The target is the YjcQ protein from Bacillales.

Target sequence: MISNVKKYIDQDDRYTALIKKVHKNPYIEAKDLLENISENDLTFYENAINQLTNEFIFVELTSQAGSTVESRVPKKIFIINPEVSDELDKIFS

Starting nanobody, numbered sequentially along the chain: EVQLQASGGGLVQAGGSLRLSCAASRSIFDLFIMGWYRQAPGKQRELVASILPKDTTYYPDSVKGRFAISRDNAENTVYLQMNSLKPEDTAVYYCNTRDRYKREFWGQGTQVTVSS

Co-folded model of the target and the binder:
């Protein structure tokens, strides 16, 4: 196993919740991923998203609706790295 | 090490359809994430379709319901079916993939021009 995903799951239930949400909702947008997070936890979850992306557990895709005028809204969307996805299926089964 | 060849672009009237093809130089079962991007002059490249292993797909709202991505692993080819085309769909279209080692590969673009 190359990924550190089990380390994060064992470390904090908030990592587990975040990983489960992306695993169940491929291509989830960053704003929906942080929906309903309390202000006290927001910094943790923002840092956790960045850390899981740096660990290659999450893959970030950017959909930049490249409208020039009114709707220039870049979107960050996330999937689980397919190489990690089968391990998560076993862990969360 | 993966070469991607995009084709199928052209000039089409608004309301028309085109089907783009992206042929890969090797088997695409090792290719994790397949996608189509487009770039119009003066704009940033944007994702218009993506497909994962087990065929989960994504489309942004600007093309959802009009564009369909699919793949044929036996032919090592990914397709983009574009229907109900609009002048704002005019762009160079690129196919893209990542392999098991997270290396990203891009095809040469194919021009799509939609006249009103």
């Amino acid at each position: 196993m190359i990924s550190n995903v089990k380390k994060y799951i064992d470390q904090d239930d908030r990592y587990t919740a975040l990983i489960k949400k992306v695993h169940k909702n491929p291509y989830i947008e960053a704003k929906d991923l942080l929906e309903n997070i309390s202000e006290n936890d927001l910094t943790f979850y923002e840092n956790a998203i960045n850390q899981l992306t740096n660990e290659f557990i999450f893959v970030e895709l950017t959909s930049q609706a490249g409208s020039t005028v009114e709707s220039r809204v870049p979107k960050k969307i996330f999937i689980i790295n397919p190489e990690v996805s089968d391990e998560l299926d076993k862990i969360f089964s | 090490e993966v070469q991607l060849q995009a084709s199928g672009g052209g000039l089409v009237q608004a309301g028309g359809s085109l089907r783009l093809s992206c042929a890969a130089s090797r088997s695409i079962f090792d290719l994790f994430i397949m996608g189509w991007y487009r770039q119009a002059p003066g704009k940033q490249r944007e994702l218009v379709a993506s497909i994962l292993p087990k065929d989960t797909t994504y489309y942004p709202d600007s093309v959802k319901g009009r564009f369909a991505i699919s793949r044929d692993n036996a032919e090592n080819t990914v397709y983009l079916q574009m229907n109900s085309l609009k002048p704002e769909d005019t762009a160079v279209y690129y196919c893209n993939t990542r392999d098991r080692y997270k290396r990203e590969f891009w095809g040469q673009g194919t021009q799509v021009t939609v006249s009103s």

All structures and binding outcomes here are predictions from modeled complexes, not measurements.

The first mutant was Tyr58→Arg, in the binder's CDR2, where the tyrosine packed against the target's Tyr27 and Ile77. The predicted outcome for engagement of the target was a large loss. The mutant could not be placed on the target with confidence. A flexible, charged side chain was probably a poor substitute for a ring lying against aromatic and aliphatic partners.

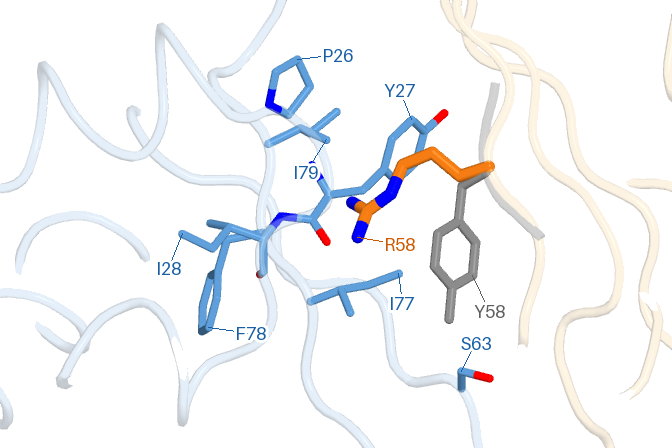
Tyr58→Arg overlaid on the earlier pose near target Tyr27 and Ile77, with the old side chain gray, the new one orange and target residues blue. Only one of the repeated predictions is pictured each time, with dashes for its possible hydrogen bonds; the text follows the consensus of the predictions, so the two can differ.

Ser50→Ile changed a CDR2 serine that touched the target's Tyr27 and hydrogen-bonded to it. The mutation greatly weakened predicted binding, and no reliable pose emerged. Isoleucine is branched, larger than serine and without a hydroxyl, so it may have crowded a spot suited to a small polar residue.

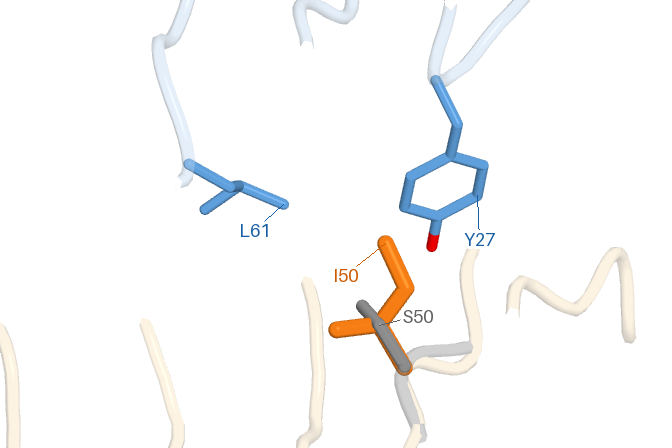
Ser50→Ile overlaid on the earlier pose, with target Tyr27 and Leu61.

Leu52→Trp, also in CDR2, replaced a leucine resting on the target's Tyr27 and Ile79. In the model, the change seemed to hurt badly, leaving no trustworthy binding arrangement. Both residues are hydrophobic, which suggests that the size and rigidity of tryptophan were the trouble.

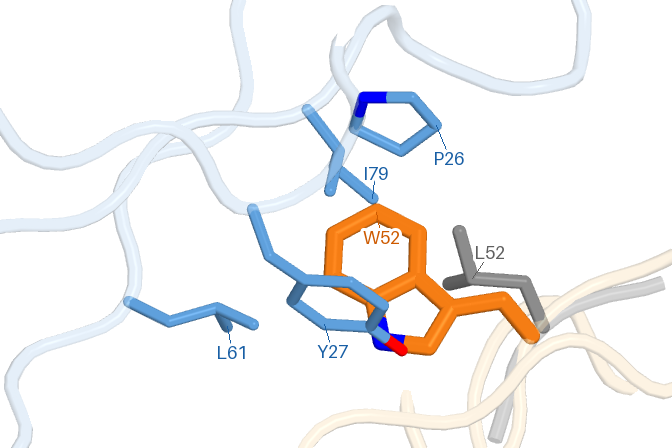
Leu52→Trp overlaid on the earlier pose, near target Tyr27, Leu61 and Ile79.

Ile33→Phe altered a CDR1 residue that lay against the target's Val59 and Ile79. Swapping in phenylalanine left the nanobody a weaker predicted binder. The ring touched the target's Leu61 instead, the pose shifted, and the binder's Glu46 lost contact with the target's Gln64. The compact isoleucine apparently fitted this hydrophobic strand surface better.

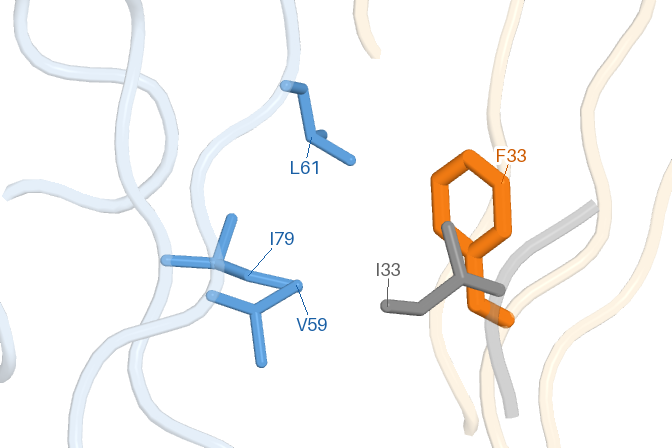
Ile33→Phe with target Val59, Leu61 and Ile79.

Consider Leu52→Phe, another replacement for the leucine on the target's Tyr27 and Ile79. It hurt predicted binding. The ring reached the target's Val59, Leu61, Ile79 and Pro82, and in a shifted pose the binder's Phe32 and Pro53 gained contacts. However, the binder's Ile33 left target Ile79, its Glu46 left target Gln64, and its Ser50 lost the hydrogen bond to target Tyr27. As with tryptophan, the ring may have been too bulky, however much surface it touched.

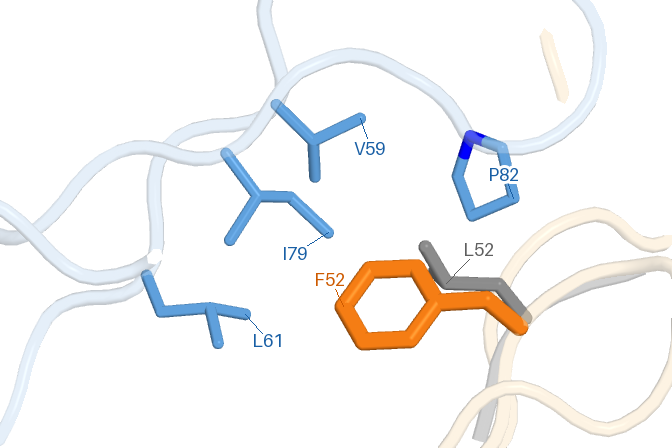
Leu52→Phe with the old binder overlaid on the new pose, beside target Val59, Leu61, Ile79 and Pro82.

Ile51→Arg changed a CDR2 residue that only grazed the target's Tyr27. The predicted outcome was essentially no change, and the starting design remained the running best. Arg51 formed a hydrogen bond to that tyrosine through its backbone. Such a bond does not use the side chain, which may explain why so different a residue mattered so little.

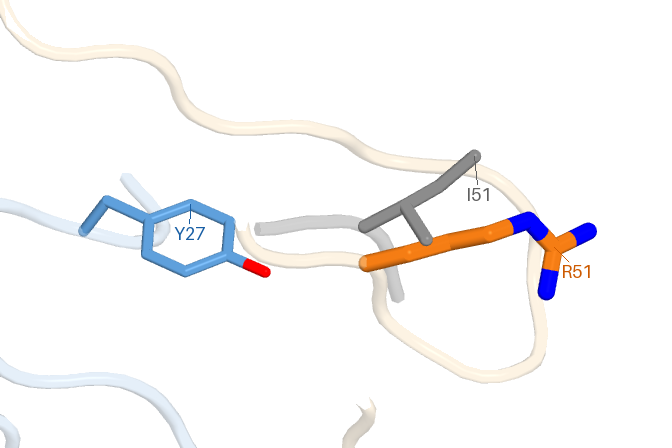
Ile51→Arg with target Tyr27.

Tyr58→Glu put an acid in place of the binder's ring on target Tyr27 and Ile77. It sharply weakened predicted binding, and the model found no dependable pose. Since both charge signs had now fared badly, the likely problem was trading a broad packing surface for a group that prefers water.

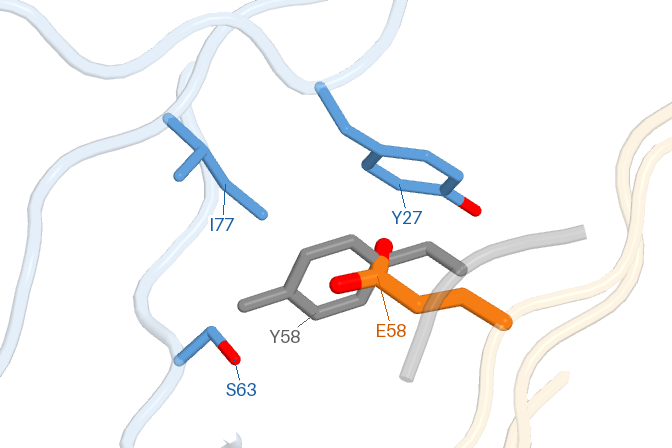
Tyr58→Glu with target Tyr27, Ser63 and Ile77.

Tyr58→Asp tried a shorter acid against the same target pair, Tyr27 and Ile77. This change also seemed to hurt severely in the prediction, with the binder's placement left uncertain. Aspartate offers even less nonpolar surface than glutamate and probably could not cover the patch.

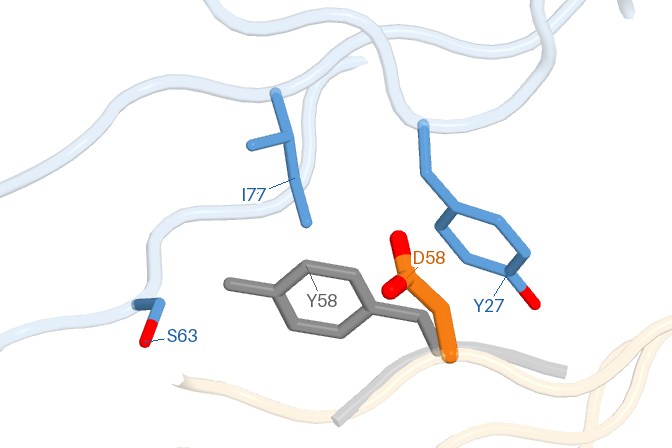
Tyr58→Asp overlaid on the earlier pose, with target Tyr27, Ser63 and Ile77.

Thr56→Ser removed a methyl group from a CDR2 residue touching the target's Pro26 and Tyr27. The swap left the nanobody an about equally good predicted binder and was not kept. Serine held on to Pro26 but not Tyr27, and the binder's Glu46 lost its contact with target Gln64. Neither lost contact appeared to contribute much.

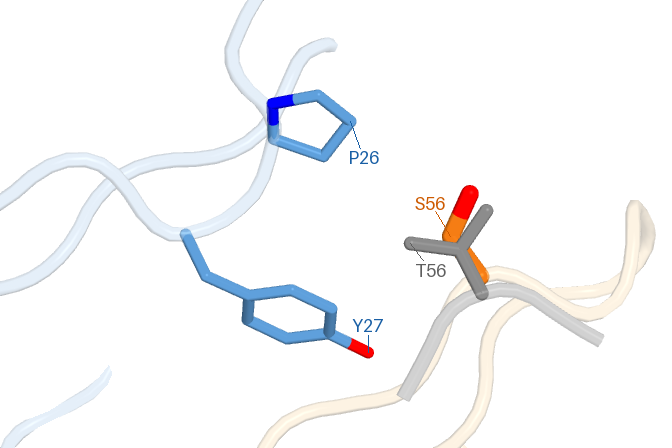
Thr56→Ser with target Pro26 and Tyr27.

Now take Tyr58→Ile, an uncharged replacement for the ring on target Tyr27 and Ile77. It hurt predicted binding, though less than the charged residues had. The binder adopted a different pose, with Ile58 against the target's Tyr27, Ile79 and Pro82. Hydrophobicity seemed to supply only part of what this position needed, with the flat shape or hydroxyl of tyrosine perhaps supplying the rest.

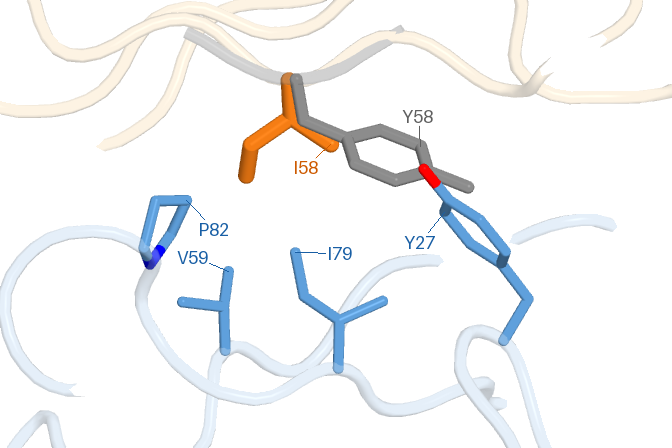
Tyr58→Ile with the old binder overlaid on the new pose, beside target Tyr27, Val59, Ile79 and Pro82.

Met34→Leu changed a CDR1 residue with no persistent target contact. The predicted outcome for engagement of the target was an improvement, and this mutant became the running best. Leucine made no lasting contact either, so the contacts did not explain the gain. This position usually points into a nanobody's core, where leucine may have altered the support for neighboring Phe32 and Ile33.

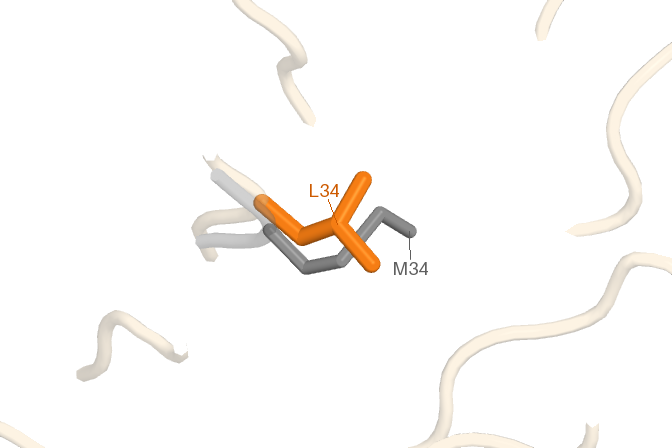
Met34→Leu, with no target residue close enough to be drawn.

With Leu34 carried forward, Arg98→Tyr replaced a CDR3 arginine that lay on the target's Val59 and Leu61 and hydrogen-bonded to the backbone of its Glu60. The mutation had little effect on predicted binding and was not adopted. Tyrosine retained only the Val59 contact. Either its ring compensated for the losses or the arginine's other interactions were worth little.

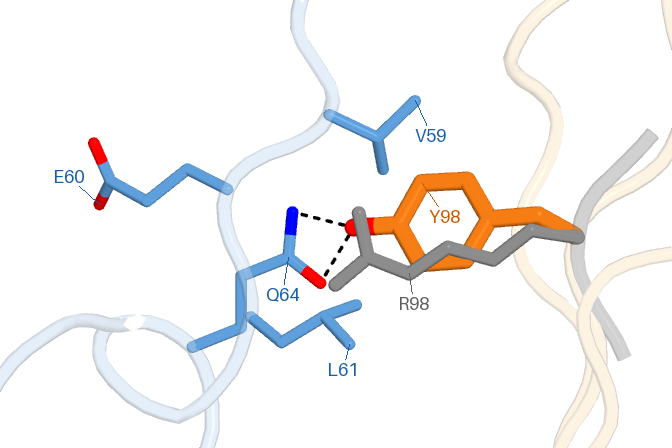
Arg98→Tyr with target Val59, Glu60, Leu61 and Gln64.

Phe32→Tyr added a hydroxyl to a CDR1 ring that sat against the target's Pro82. The change seemed to do almost nothing in the model, so the running best kept phenylalanine. Tyrosine preserved the proline contact and also touched the target's Glu83. The shared ring probably did the useful work.

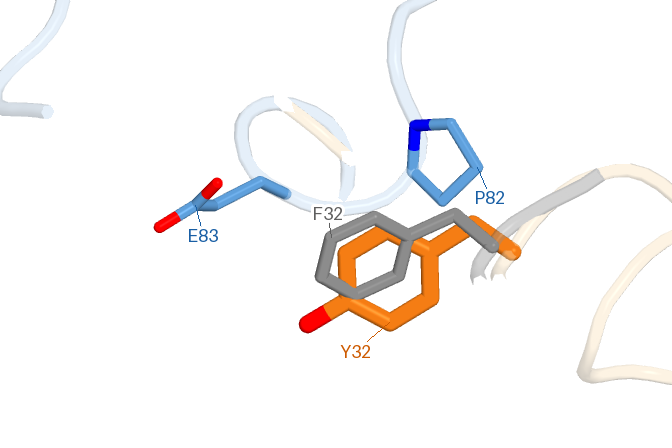
Phe32→Tyr with target Pro82 and Glu83.

Arg100→Leu replaced a CDR3 arginine that packed against the target's Glu83 and formed a salt bridge with it. Swapping in leucine left the nanobody a weaker predicted binder. Leucine touched the target's Met1 and Glu83, and the binder's Lys102 gained contact with target Thr53. These contacts apparently did not make up for leaving the carboxylate without a polar partner at this position.

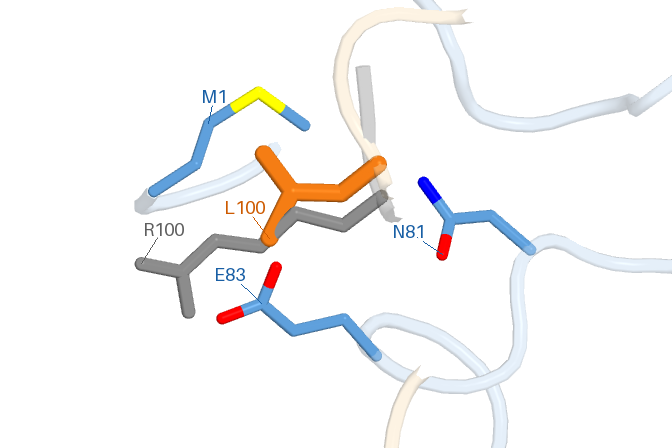
Arg100→Leu with target Met1, Asn81 and Glu83.

Let's turn to Pro53→Tyr, at a CDR2 proline resting on the target's Pro82. It hurt predicted binding greatly. Tyrosine kept that contact and added hydrogen bonds to the target's Ser85 and Asp86, so the contacts alone did not account for the loss. Proline restricts the backbone, and its role in shaping the loop may have mattered more than the new bonds.

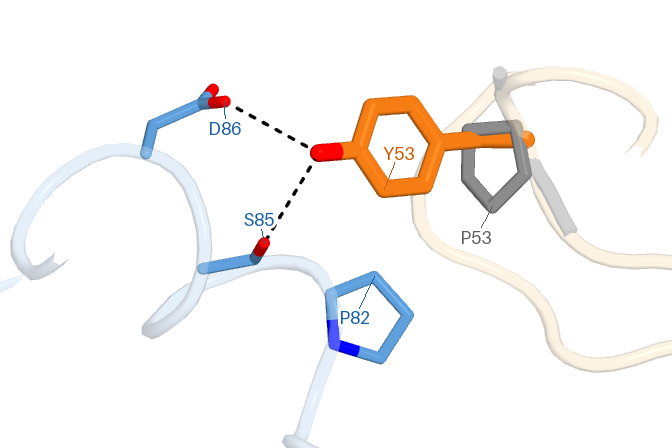
Pro53→Tyr with target Pro82, Ser85 and Asp86.

Tyr58→Asp was then repeated on the Leu34 background, where the tyrosine still lay on target Tyr27 and Ile77. The predicted outcome was again a large loss, without a credible pose. The benefit of Leu34 had evidently not relieved the binder's dependence on this ring.

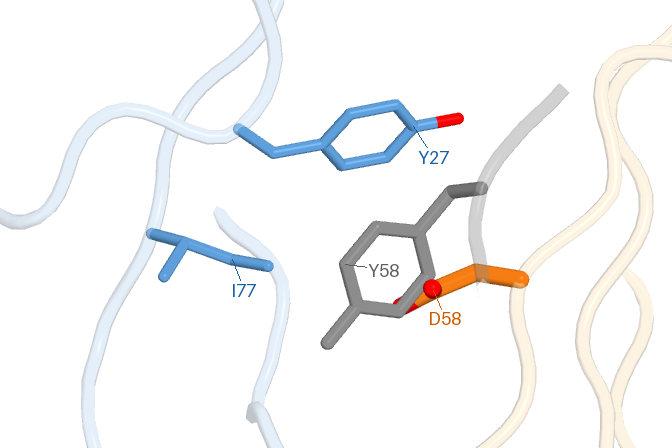
Tyr58→Asp with target Tyr27 and Ile77.

Arg100→Ser put a small polar residue in place of the binder's salt bridge to target Glu83. It left predicted binding about the same, and the running best retained arginine. Serine touched Glu83 and hydrogen-bonded to it. Taken with the leucine mutant, this suggested that the position needed a hydrogen-bond donor, while a positive charge was optional.

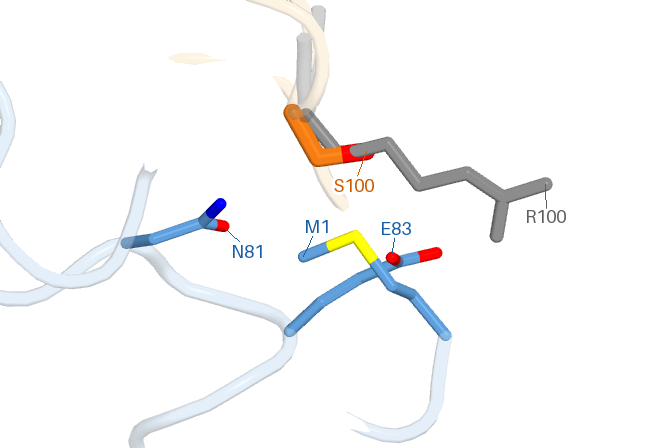
Arg100→Ser with target Met1, Asn81 and Glu83.

Tyr101→Leu changed a CDR3 tyrosine that touched the target's Met1. The change seemed to help in the prediction, and this mutant became the running best. Leucine had no consistent target contact, but the pose shifted. The binder's Phe32 gained the target's Val59 and Asn81, and its framework Leu47 gained target Ser63. Meanwhile, the binder's Ile33 left target Ile79 and Pro82, and its Ser50 lost the hydrogen bond to target Tyr27, so that bond was apparently dispensable. Removing the ring may have let the binder settle better against the target's strands.

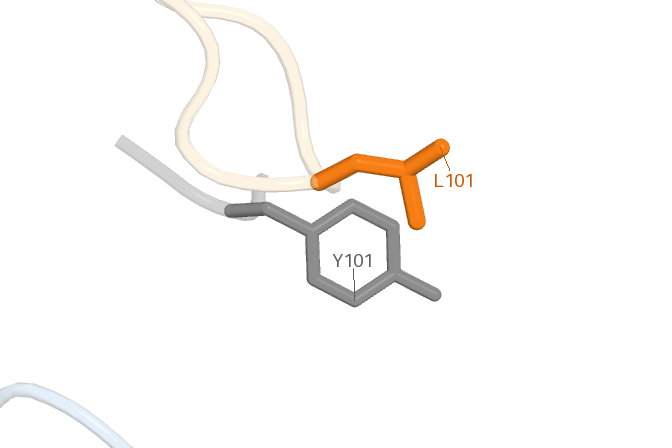
Tyr101→Leu with the old binder overlaid on the new pose, and no target residue close enough to be drawn.

Leu52→Phe was revisited with both Leu34 and Leu101 in place, when the binder's Leu52 rested on target Val59 and Pro82. The swap left the nanobody a much weaker predicted binder. The ring kept both contacts and added the target's Leu61 and Ile79. However, the binder's Leu47 lost target Ser63, and its Lys102 lost both its packing against target Asn54 and its hydrogen bond to that residue's backbone. Extra bulk here again seemed to cost contacts elsewhere.

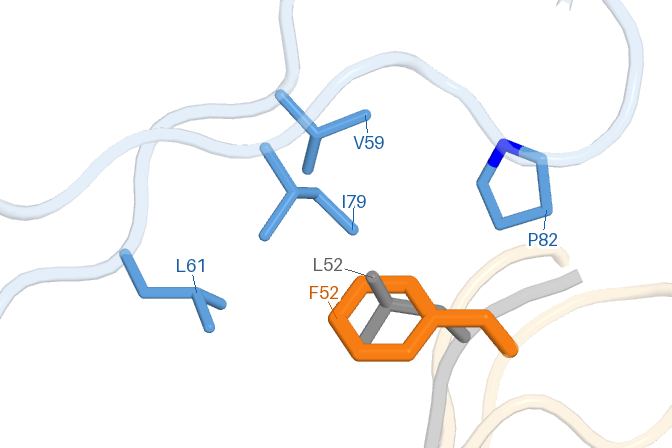
Leu52→Phe with target Val59, Leu61, Ile79 and Pro82.

The best design overall carried Met34→Leu/Tyr101→Leu. It was predicted to bind better than the starting nanobody, with moderate confidence in its modeled interface.

Final sequence: EVQLQASGGGLVQAGGSLRLSCAASRSIFDLFILGWYRQAPGKQRELVASILPKDTTYYPDSVKGRFAISRDNAENTVYLQMNSLKPEDTAVYYCNTRDRLKREFWGQGTQVTVSS

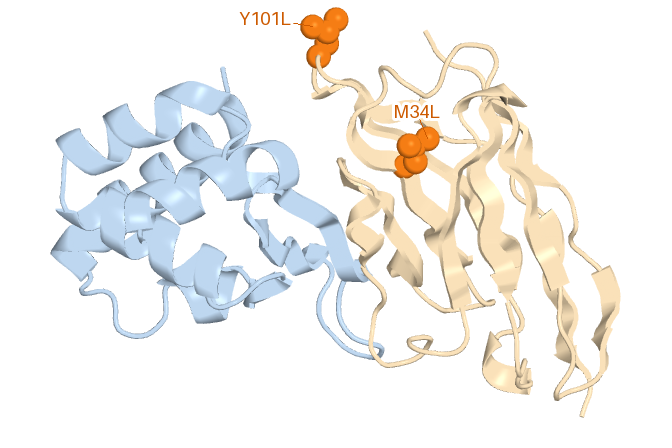
The whole final complex, with the target pale blue, the binder pale orange and the side chains that differ from the start as orange spheres.

For this target, the predictions favor close-fitting coverage of a largely hydrophobic surface. In the final model, the binder's Tyr58 lay on target Tyr27, Leu61 and Ile77, and no replacement tried matched tyrosine there. The binder's Ile33 covered target Val59 and Leu61, and its Leu52 covered target Val59 and Pro82, both positions favoring medium-sized aliphatic side chains. The binder's Phe32 supplied a ring against target Phe56, Val59 and Asn81. Serine at binder position 50 and proline at 53 also appeared worth keeping.

Around that core, the predictions favor a hydrogen-bond donor, arginine or serine, at binder position 100, facing target Glu83. The final model also paired the binder's Lys54 with target Asp86, and its framework Tyr37, Arg45 and Leu47 hydrogen-bonded to the backbone of target Thr62, Ala65 and Ser63, respectively, though none of these binder residues was varied. Leucine was favored at binder positions 34 and 101, despite making no steady target contact.

The predictions argue against charge at binder position 58, aromatic rings at 33, 52 or 53, isoleucine at 50 and a purely nonpolar side chain at 100. They favor preserving the fit of the whole interface over adding contacts at any single residue.